# Side chains at a nanobody interface with a GntR-family regulator

The starting design was a nanobody (VHH) modelled against a GntR-family transcriptional regulator from Bacillota.

Target sequence: MQFDSSIPIYLQVSEAIKQDIVAGRRLSGDKLPSGRELALLYRINPNTAARVYQVLESEGVCISRRGLGTFVREDGDLAERIRREMAEENIDRFVSSMREMGFGKEEILVMVQEAL

Starting nanobody: QVQLVESGGGLVQAGGSLRLSCAASGFTFSRPVMAWFRRAPGKEREFVAAISRDGDFTFYTDSVKGRFTISRDHAKNTVSLQMNSLRPEDTAVYYCAAKSGSSLYPKSAAYWGQGTRVTVSA

Modelled complex:
């Protein structure tokens, strides 16, 4: 995975794990790699790996079970909620950018229709 | 209309302190994730700090950890950045950013302020 130098690595790896959950490569209730295993998977140092799980826990994506490890949260709707949040964020960024360029609502709607 | 307005920038000597503030308005959903970025002359805009929707979690770039504190005021719908022990390398335009989801990933931020200039002299 190539990293953007302007953004902390642990935020980028956290996003990649959420993408895996949306894609179904990681499922609700799955045990996530240990901090050491995560460090090997993403070629990051162990301190960065620990921060990844702190971020994911703060976002309600995973839960730490003392003595047992870190798990994808047990929530059948988790993947769909993450997917919807990602879509909303993309739409907000798209619309904000288009408005900054001076496009109105009808122009944006036509352009989106033509791209589909 | 979402608006983010930064304030509190200025000129300060090395070792000094400044407090930046960002007033957020126009969101139609629950409180956004908020973040600070900065752009030094000739450099890309870089992440500085972020705070979760509830304020329970904060994250910092390594170069500011221990010196900067991000916080939010629920009643005023503001986010602040307390910057202590300032160094000349902290000189930059500081931007407030916001996003609708719970993700702390800063590149998904849709809303940005105009920026406030911080200059730290030796």
């Amino acid at each position: 995975m190539q990293f953007d130098s302007s953004i902390p690595i642990y935020l980028q790896v956290s996003e990649a794990i959420k993408q895996d959950i949306v894609a179904g490569r990681r499922l609700s209730g799955d045990k996530l790699p240990s901090g050491r295993e995560l460090a090997l998977l993403y070629r990051i140092n162990p301190n960065t790996a620990a921060r990844v799980y702190q971020v994911l826990e703060s976002e309600g994506v995973c839960i730490s079970r003392r003595g047992l490890g870190t798990f994808v949260r047990e929530d059948g709707d988790l993947a769909e909620r993450i997917r919807r949040e990602m879509a909303e964020e993309n739409i907000d960024r798209f619309v904000s950018s288009m408005r900054e360029m001076g496009f109105g609502k009808e122009e944006i709607l036509v352009m989106v229709q033509e791209a589909l | 209309q979402v608006q983010l307005v930064e304030s509190g920038g200025g000129l300060v000597q090395a070792g000094g302190s400044l407090r930046l503030s960002c007033a957020a308005s126009g969101f139609t959903f629950s409180r956004p994730v908020m973040a600070w970025f900065r752009r030094a002359p000739g450099k890309e805009r870089e992440f500085v700090a972020a705070i979760s929707r509830d304020g329970d979690f904060t994250f910092y770039t390594d170069s500011v950890k221990g010196r900067f504190t991000i916080s939010r005021d629920h009643a005023k719908n503001t986010v602040s950045l307390q910057m202590n022990s300032l160094r000349p390398e902290d000189t930059a335009v500081y931007y407030c950013a916001a996003k609708s989801g719970s993700s702390l990933y800063p590149k998904s931020a849709a809303y940005w302020g105009q920026g406030t200039r911080v200059t730290v002299s030796a």

Residues are numbered sequentially along each chain, not by an antibody scheme. All structures and binding outcomes were computer predictions, not measurements.

The nanobody's CDR2 lay against target Y10 and the helix carrying Q54, V55 and S58, while framework F47 met target S6, P8 and L11. CDR3 covered the target's hydrophobic I7 and L11 and reached an acidic helix bearing E85, E89 and D92. Every substitution was in the nanobody, and each mutant was compared with the parent, the best design up to that point.

## 1. F59N/S108E

F59 had packed against target Y10, Q54, V55 and S58, and S108 had hydrogen-bonded to target E89. The modelled interaction became much weaker, and no reliable pose emerged. Lost hydrophobic packing or charge repulsion from E89 could have been responsible.

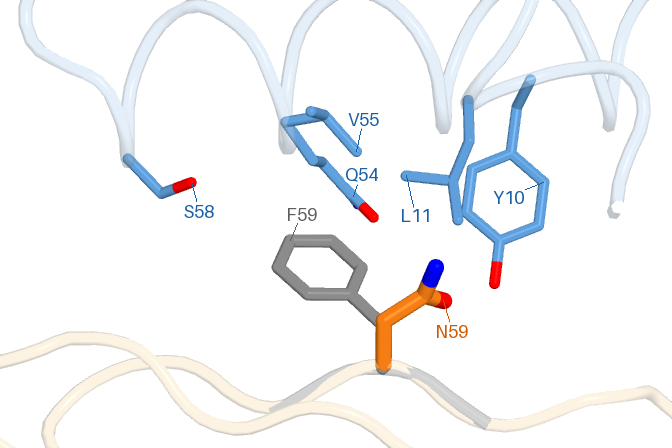
F59N overlaid on the parent's pose near target Y10 and V55, with the old side chain gray, the new one orange and target residues blue. In every panel, a dashed line is a polar contact in that particular model; the description keeps to bonds found in a majority of the models.

## 2. F59L/G101Y

Leucine replaced the same F59 ring, and tyrosine replaced G101, which had only grazed target E85 and E89. Predicted binding fell sharply. The nanobody could not be placed with confidence. Since leucine remained hydrophobic, crowding at position 101 was a plausible cause.

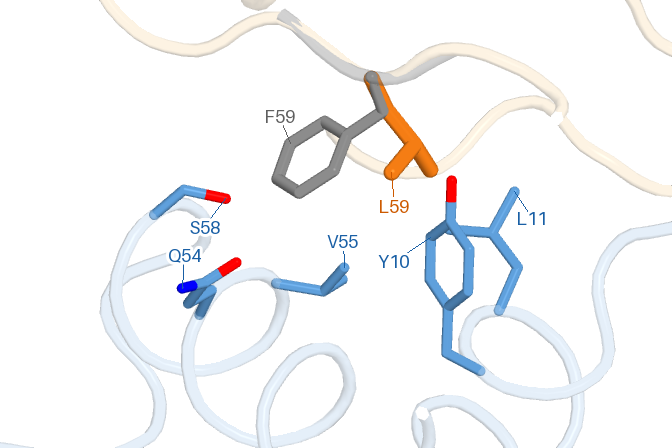
F59L overlaid on the parent's pose near target Y10, Q54 and V55.

## 3. F57Q/Y105F

F57 had touched target S58, while Y105 lay across target I7, L11, Q12 and E15. The modelled interaction was essentially unchanged, and the parent was kept. Q57 still met S58 and F105 lost only I7, suggesting that this pose needed neither the ring at 57 nor the hydroxyl at 105.

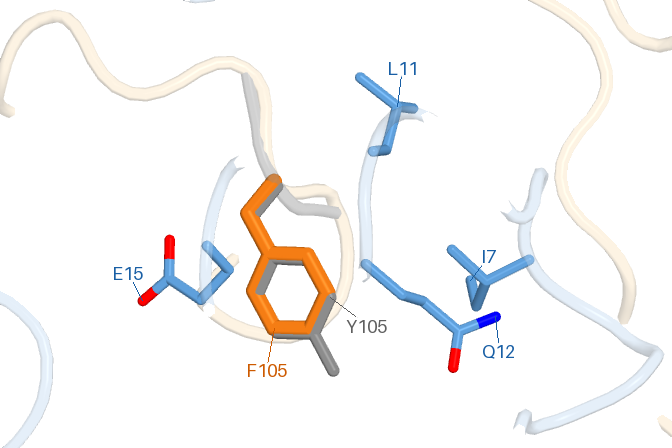
Y105F beside target I7, L11, Q12 and E15.

## 4. S100R/A109F

In CDR3, S100 had hydrogen-bonded to target D92, and A109 had brushed target R93. The modelled interaction grew much stronger, making this mutant the parent.

R100 formed a salt bridge with D92 and packed against it and target E88, whereas F109 remained peripheral. Binder K107 gained a backbone hydrogen bond to R93, and S108 lost its hydrogen bond to target E89. A long cation probably suited the acidic helix, although the two substitutions were not separated.

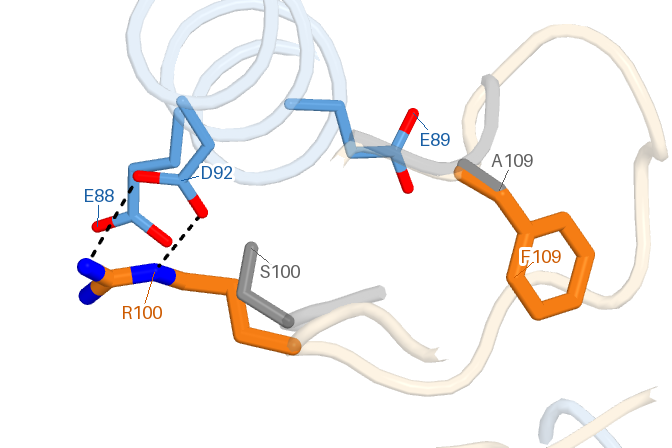
S100R/A109F with target E88, E89 and D92.

## 5. Y105N/S108I

Y105 had covered target L11, Q12 and E15, and S108 had rested on target E89. The pair weakened the modelled interaction greatly. I108 additionally reached target R93, but N105 held no lasting contact, and binder F47 lost target S6 and L11. Removing the ring may have loosened that whole patch.

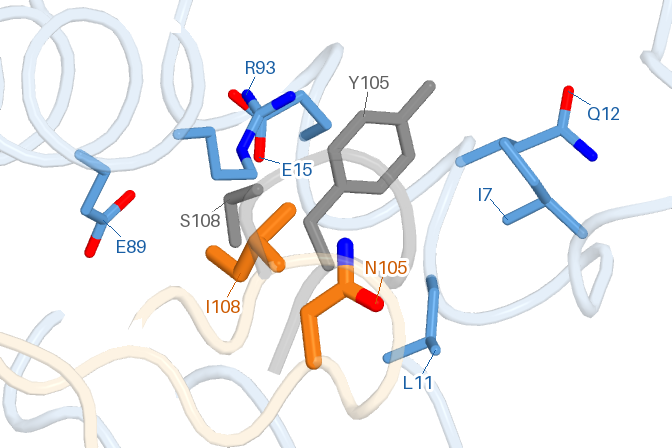
Y105N/S108I with target L11, Q12, E15, E89 and R93.

## 6. K99R/F109L

Binder K99 had formed a salt bridge with target E89, while F109 scarcely met target R93. A much weaker modelled interaction followed. Both new residues kept those contacts, though binder R100 stopped packing against target D92. So small a difference did not explain the drop.

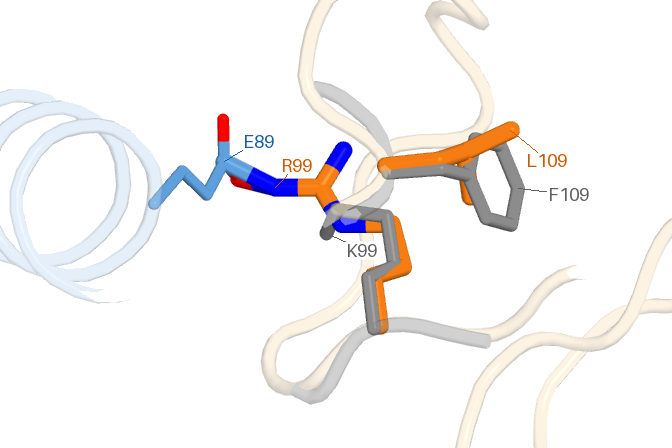
K99R/F109L with target E89.

## 7. F57L/R100S

F57 had leaned on target S58, and R100 had engaged target E88 and D92. Predicted binding weakened greatly. L57 retained S58, but S100 hardly reached the acidic helix, and binder F59 lost target Q54 and S58. The missing salt bridge was a likely contributor.

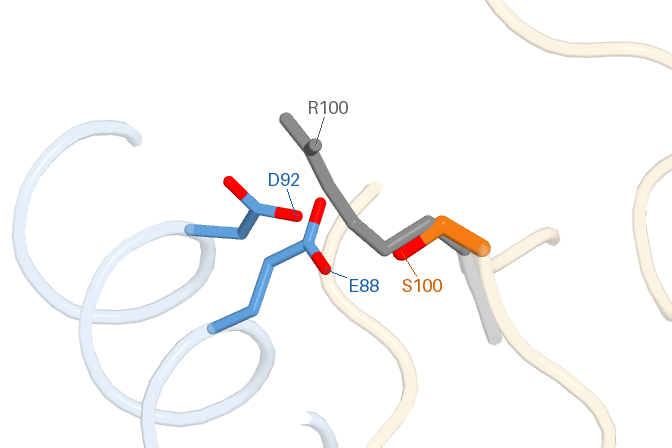
R100S beside target E88 and D92.

## 8. S102H/P106M

S102 had hydrogen-bonded to target E85, and P106 had sat against target I7 and L11. The modelled interaction came out far weaker. H102 added contacts with target E59 and R81, but M106 lost L11, and binder F47 lost target S6 and L11. The extra polar contacts apparently could not offset a disturbed hydrophobic patch.

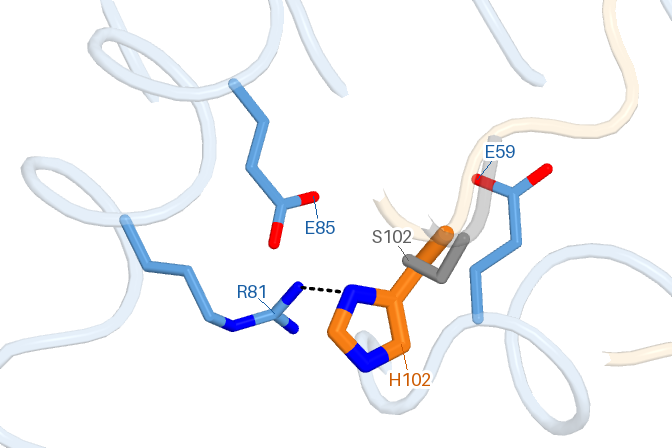
S102H among target E59, R81 and E85.

## 9. S103K/L104W

S103 had hydrogen-bonded to target K18, and L104 had made a backbone hydrogen bond to target E59. This mutant was much weaker in the prediction, with no dependable pose. Lysine may have been repelled by K18, or tryptophan may have been too bulky.

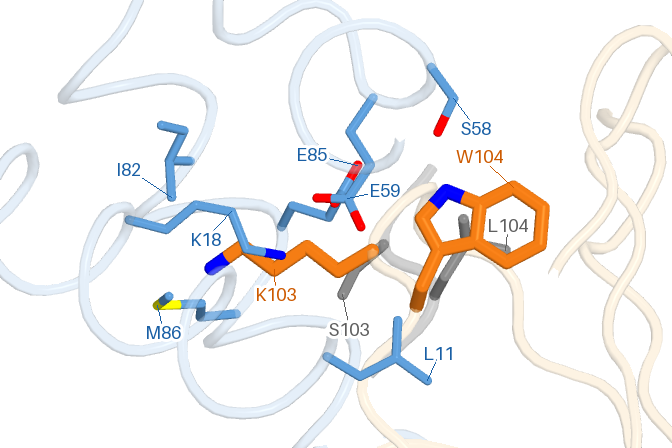
S103K/L104W overlaid on the parent's pose near target K18, E59 and E85.

## 10. P106Y/F109W

Larger rings replaced P106, which had contacted target I7 and L11, and F109, at the fringe of target R93. The modelled interaction weakened severely, leaving the pose uncertain. Proline restricts the backbone, so its loss might have altered the shape of CDR3.

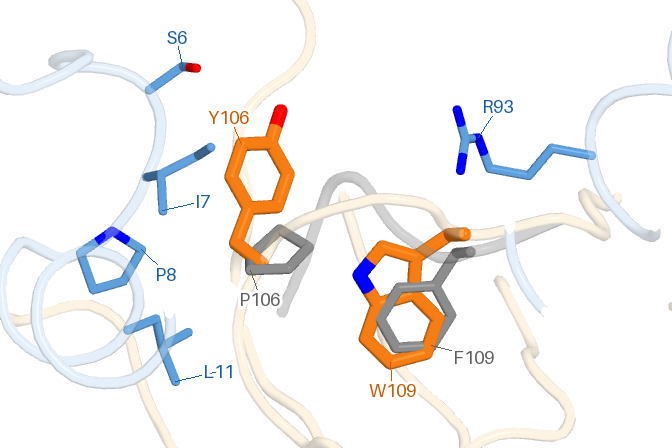
P106Y/F109W overlaid on the parent's pose near target I7, L11 and R93.

## 11. F59V/R100H

F59 had spanned target Y10, Q54, V55 and S58, and R100 had paired with target D92. The modelled interaction got stronger, and both substitutions were carried forward.

V59 packed against target Y10 and L11, while binder F57 spread onto target R51, Q54 and V55. H100 hydrogen-bonded to D92 in place of the salt bridge. The smaller valine may have let CDR2 settle differently, outweighing the loss of framework bonds to target S6 and R51.

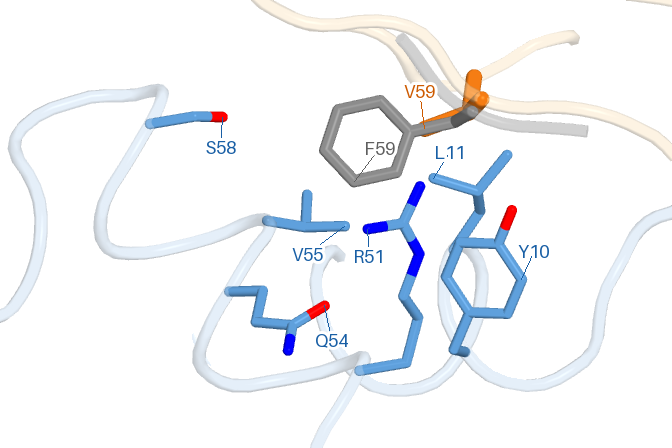
F59V among target Y10, L11, Q54 and V55.

## 12. T58P/V59F

Binder T58 had made a backbone hydrogen bond to target R51, and V59 had touched target Y10 and L11. Predicted binding stayed about level, so the parent remained. P58 made no stable contact. F59 reclaimed target Q54 and V55 as binder F57 withdrew, suggesting that the two rings were alternative ways to cover one surface.

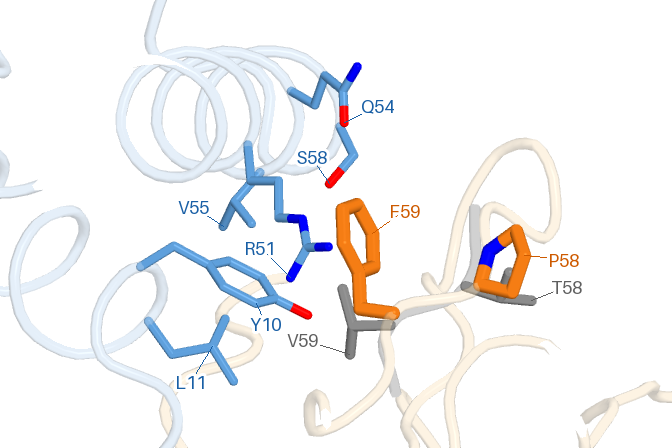
T58P/V59F with target Y10, R51, Q54 and V55.

## 13. F57L/S108W

In this parent, F57 covered target R51, Q54, V55 and S58, and S108 touched target E89. The modelled interaction became far weaker. L57 lost R51 and W108 reached target R93, while binder Y60 and K107 lost backbone hydrogen bonds to target Y10 and R93, respectively. The bulky indole may have shifted the interface.

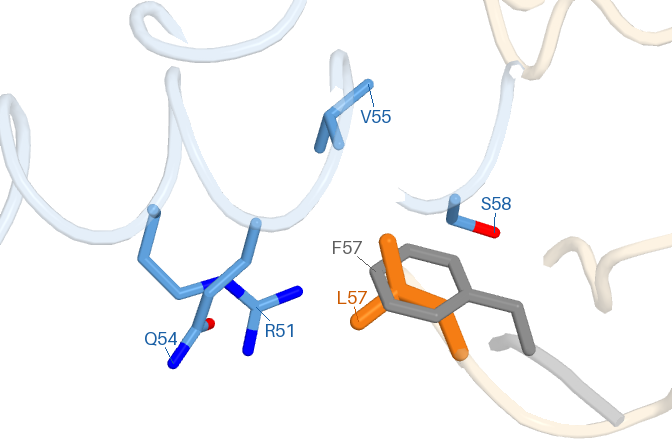
F57L beside target R51, Q54, V55 and S58.

## 14. G101K/S108R

Positive charges replaced G101, which had skimmed target E85, and S108, next to target E89. Predicted binding dropped steeply, and no trustworthy pose was found. Although the charges complemented the helix, these positions may have lacked room for long side chains.

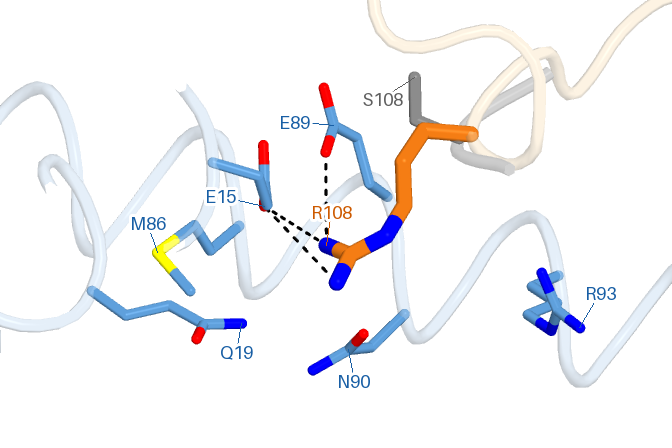
S108R near target M86, E89, N90 and R93.

## 15. H100R/S103Y

H100 had hydrogen-bonded to target D92, and S103 to target K18 and E85. The modelled interaction strengthened, and this mutant became the parent.

R100 restored the D92 salt bridge. Y103 kept the backbone hydrogen bond to E85 and packed against target K18, E59, I82 and E85. Its ring plausibly filled space between the helices, lying against isoleucine and the carbon stems of the charged residues. Either substitution could have supplied the gain.

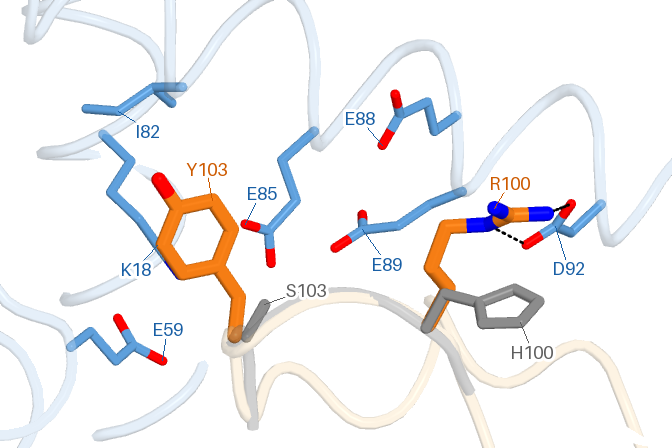
H100R/S103Y with target K18, E59, I82, E85 and D92.

## 16. F57T/K107D

F57 had covered target Q54, V55 and S58, while K107 paired with target D4 and touched target I7. The result was a much weaker modelled interaction. T57 kept only S58, and D107 only a backbone hydrogen bond to target R93. Reversing the charge near D4 probably compounded the lost packing.

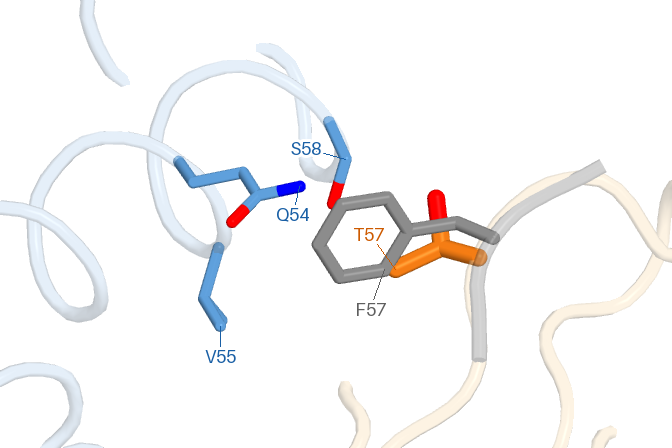
F57T beside target Q54, V55 and S58.

## 17. F57H/R100S

Histidine replaced F57 on the same target patch, and serine replaced R100, the partner of target E88 and D92. The modelled interaction weakened markedly. H57 reached only target S58, S100 made just a hydrogen bond to D92, and binder Y111 lost its D92 contact. Losses on both helices likely mattered.

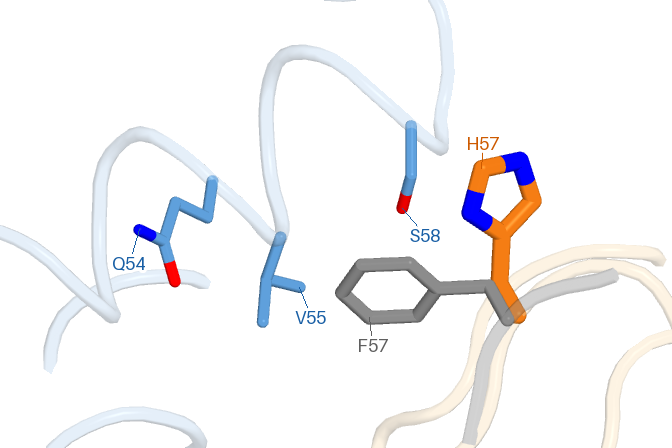
F57H beside target Q54, V55 and S58.

## 18. P106I/S108Y

P106 had nestled against target I7 and L11, and S108 against target E89. Binding was predicted to be far weaker. I106 kept both contacts and Y108 added target M86 and R93, but binder Y105 left target L11 and Q12, and K107 lost its salt bridge to target D4. The added bulk seemed to displace its CDR3 neighbours.

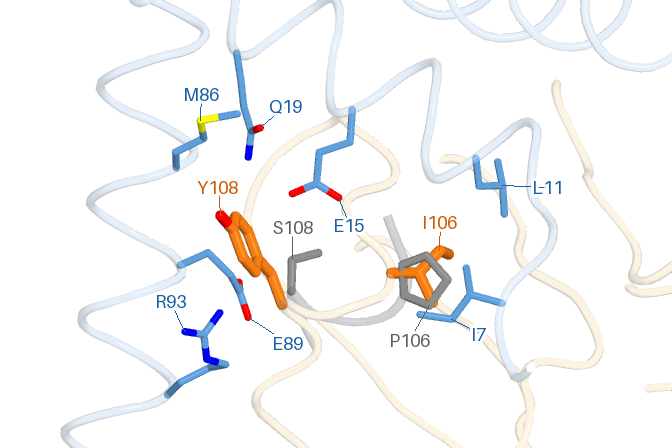
P106I/S108Y with target I7, L11, M86, E89 and R93.

## 19. S102K/Y103K

S102 had hydrogen-bonded to target E85, and Y103 had lain among target K18, E59, I82 and E85. The two lysines left the modelled interaction much weaker and the pose unresolved. As in mutant 9, a positive charge near K18 may have been unfavorable, here alongside the loss of the ring.

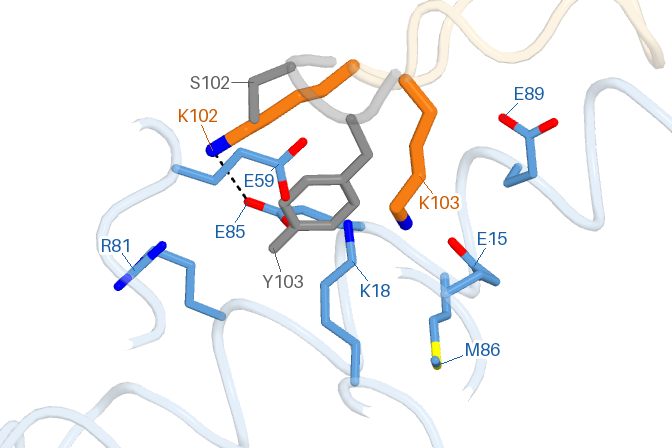
S102K/Y103K near target K18, E59, R81 and E85.

## The final design and what the predictions favored

Mutant 15 was the best overall. It differed from the start by F59V/S100R/S103Y/A109F and had a confidently predicted pose and a much stronger modelled interaction.

Final nanobody: QVQLVESGGGLVQAGGSLRLSCAASGFTFSRPVMAWFRRAPGKEREFVAAISRDGDFTVYTDSVKGRFTISRDHAKNTVSLQMNSLRPEDTAVYYCAAKRGSYLYPKSFAYWGQGTRVTVSA

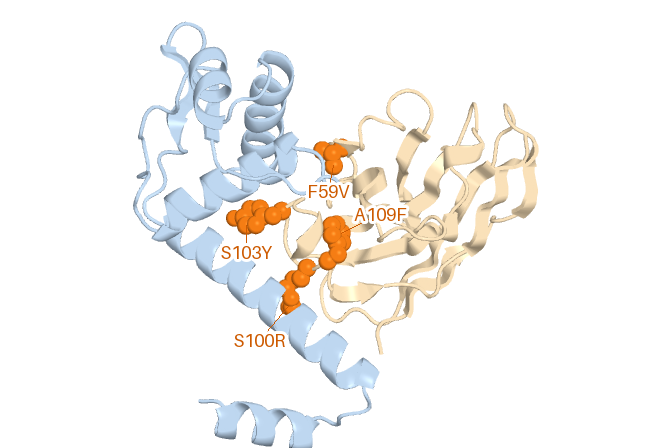
The final complex, with the target pale blue, the nanobody pale orange and side chains that differ from the start as orange spheres.

Because substitutions came in pairs, preferences at single positions remained inferences. In CDR3, the predictions favored arginine at 100 facing target D92, with histidine also workable, and tyrosine at 103 between target K18 and I82. They also favored retaining an aromatic ring at 105 and proline at 106 over target L11, and lysines at 99 and 107 for target E89 and D4. Binder F109 stayed peripheral, with no clear role.

In CDR2, valine at 59 suited target Y10 and L11 when phenylalanine at 57 covered target Q54 and V55, although phenylalanine at 59 could cover that surface instead.

The predictions disfavored mutants that enlarged binder G101 or S108, replaced P106, or put like charges near target K18 or D4. What this target appeared to want was hydrophobic cover around L11 and V55, a few well-placed positive charges, and small residues at binder positions 101 and 108.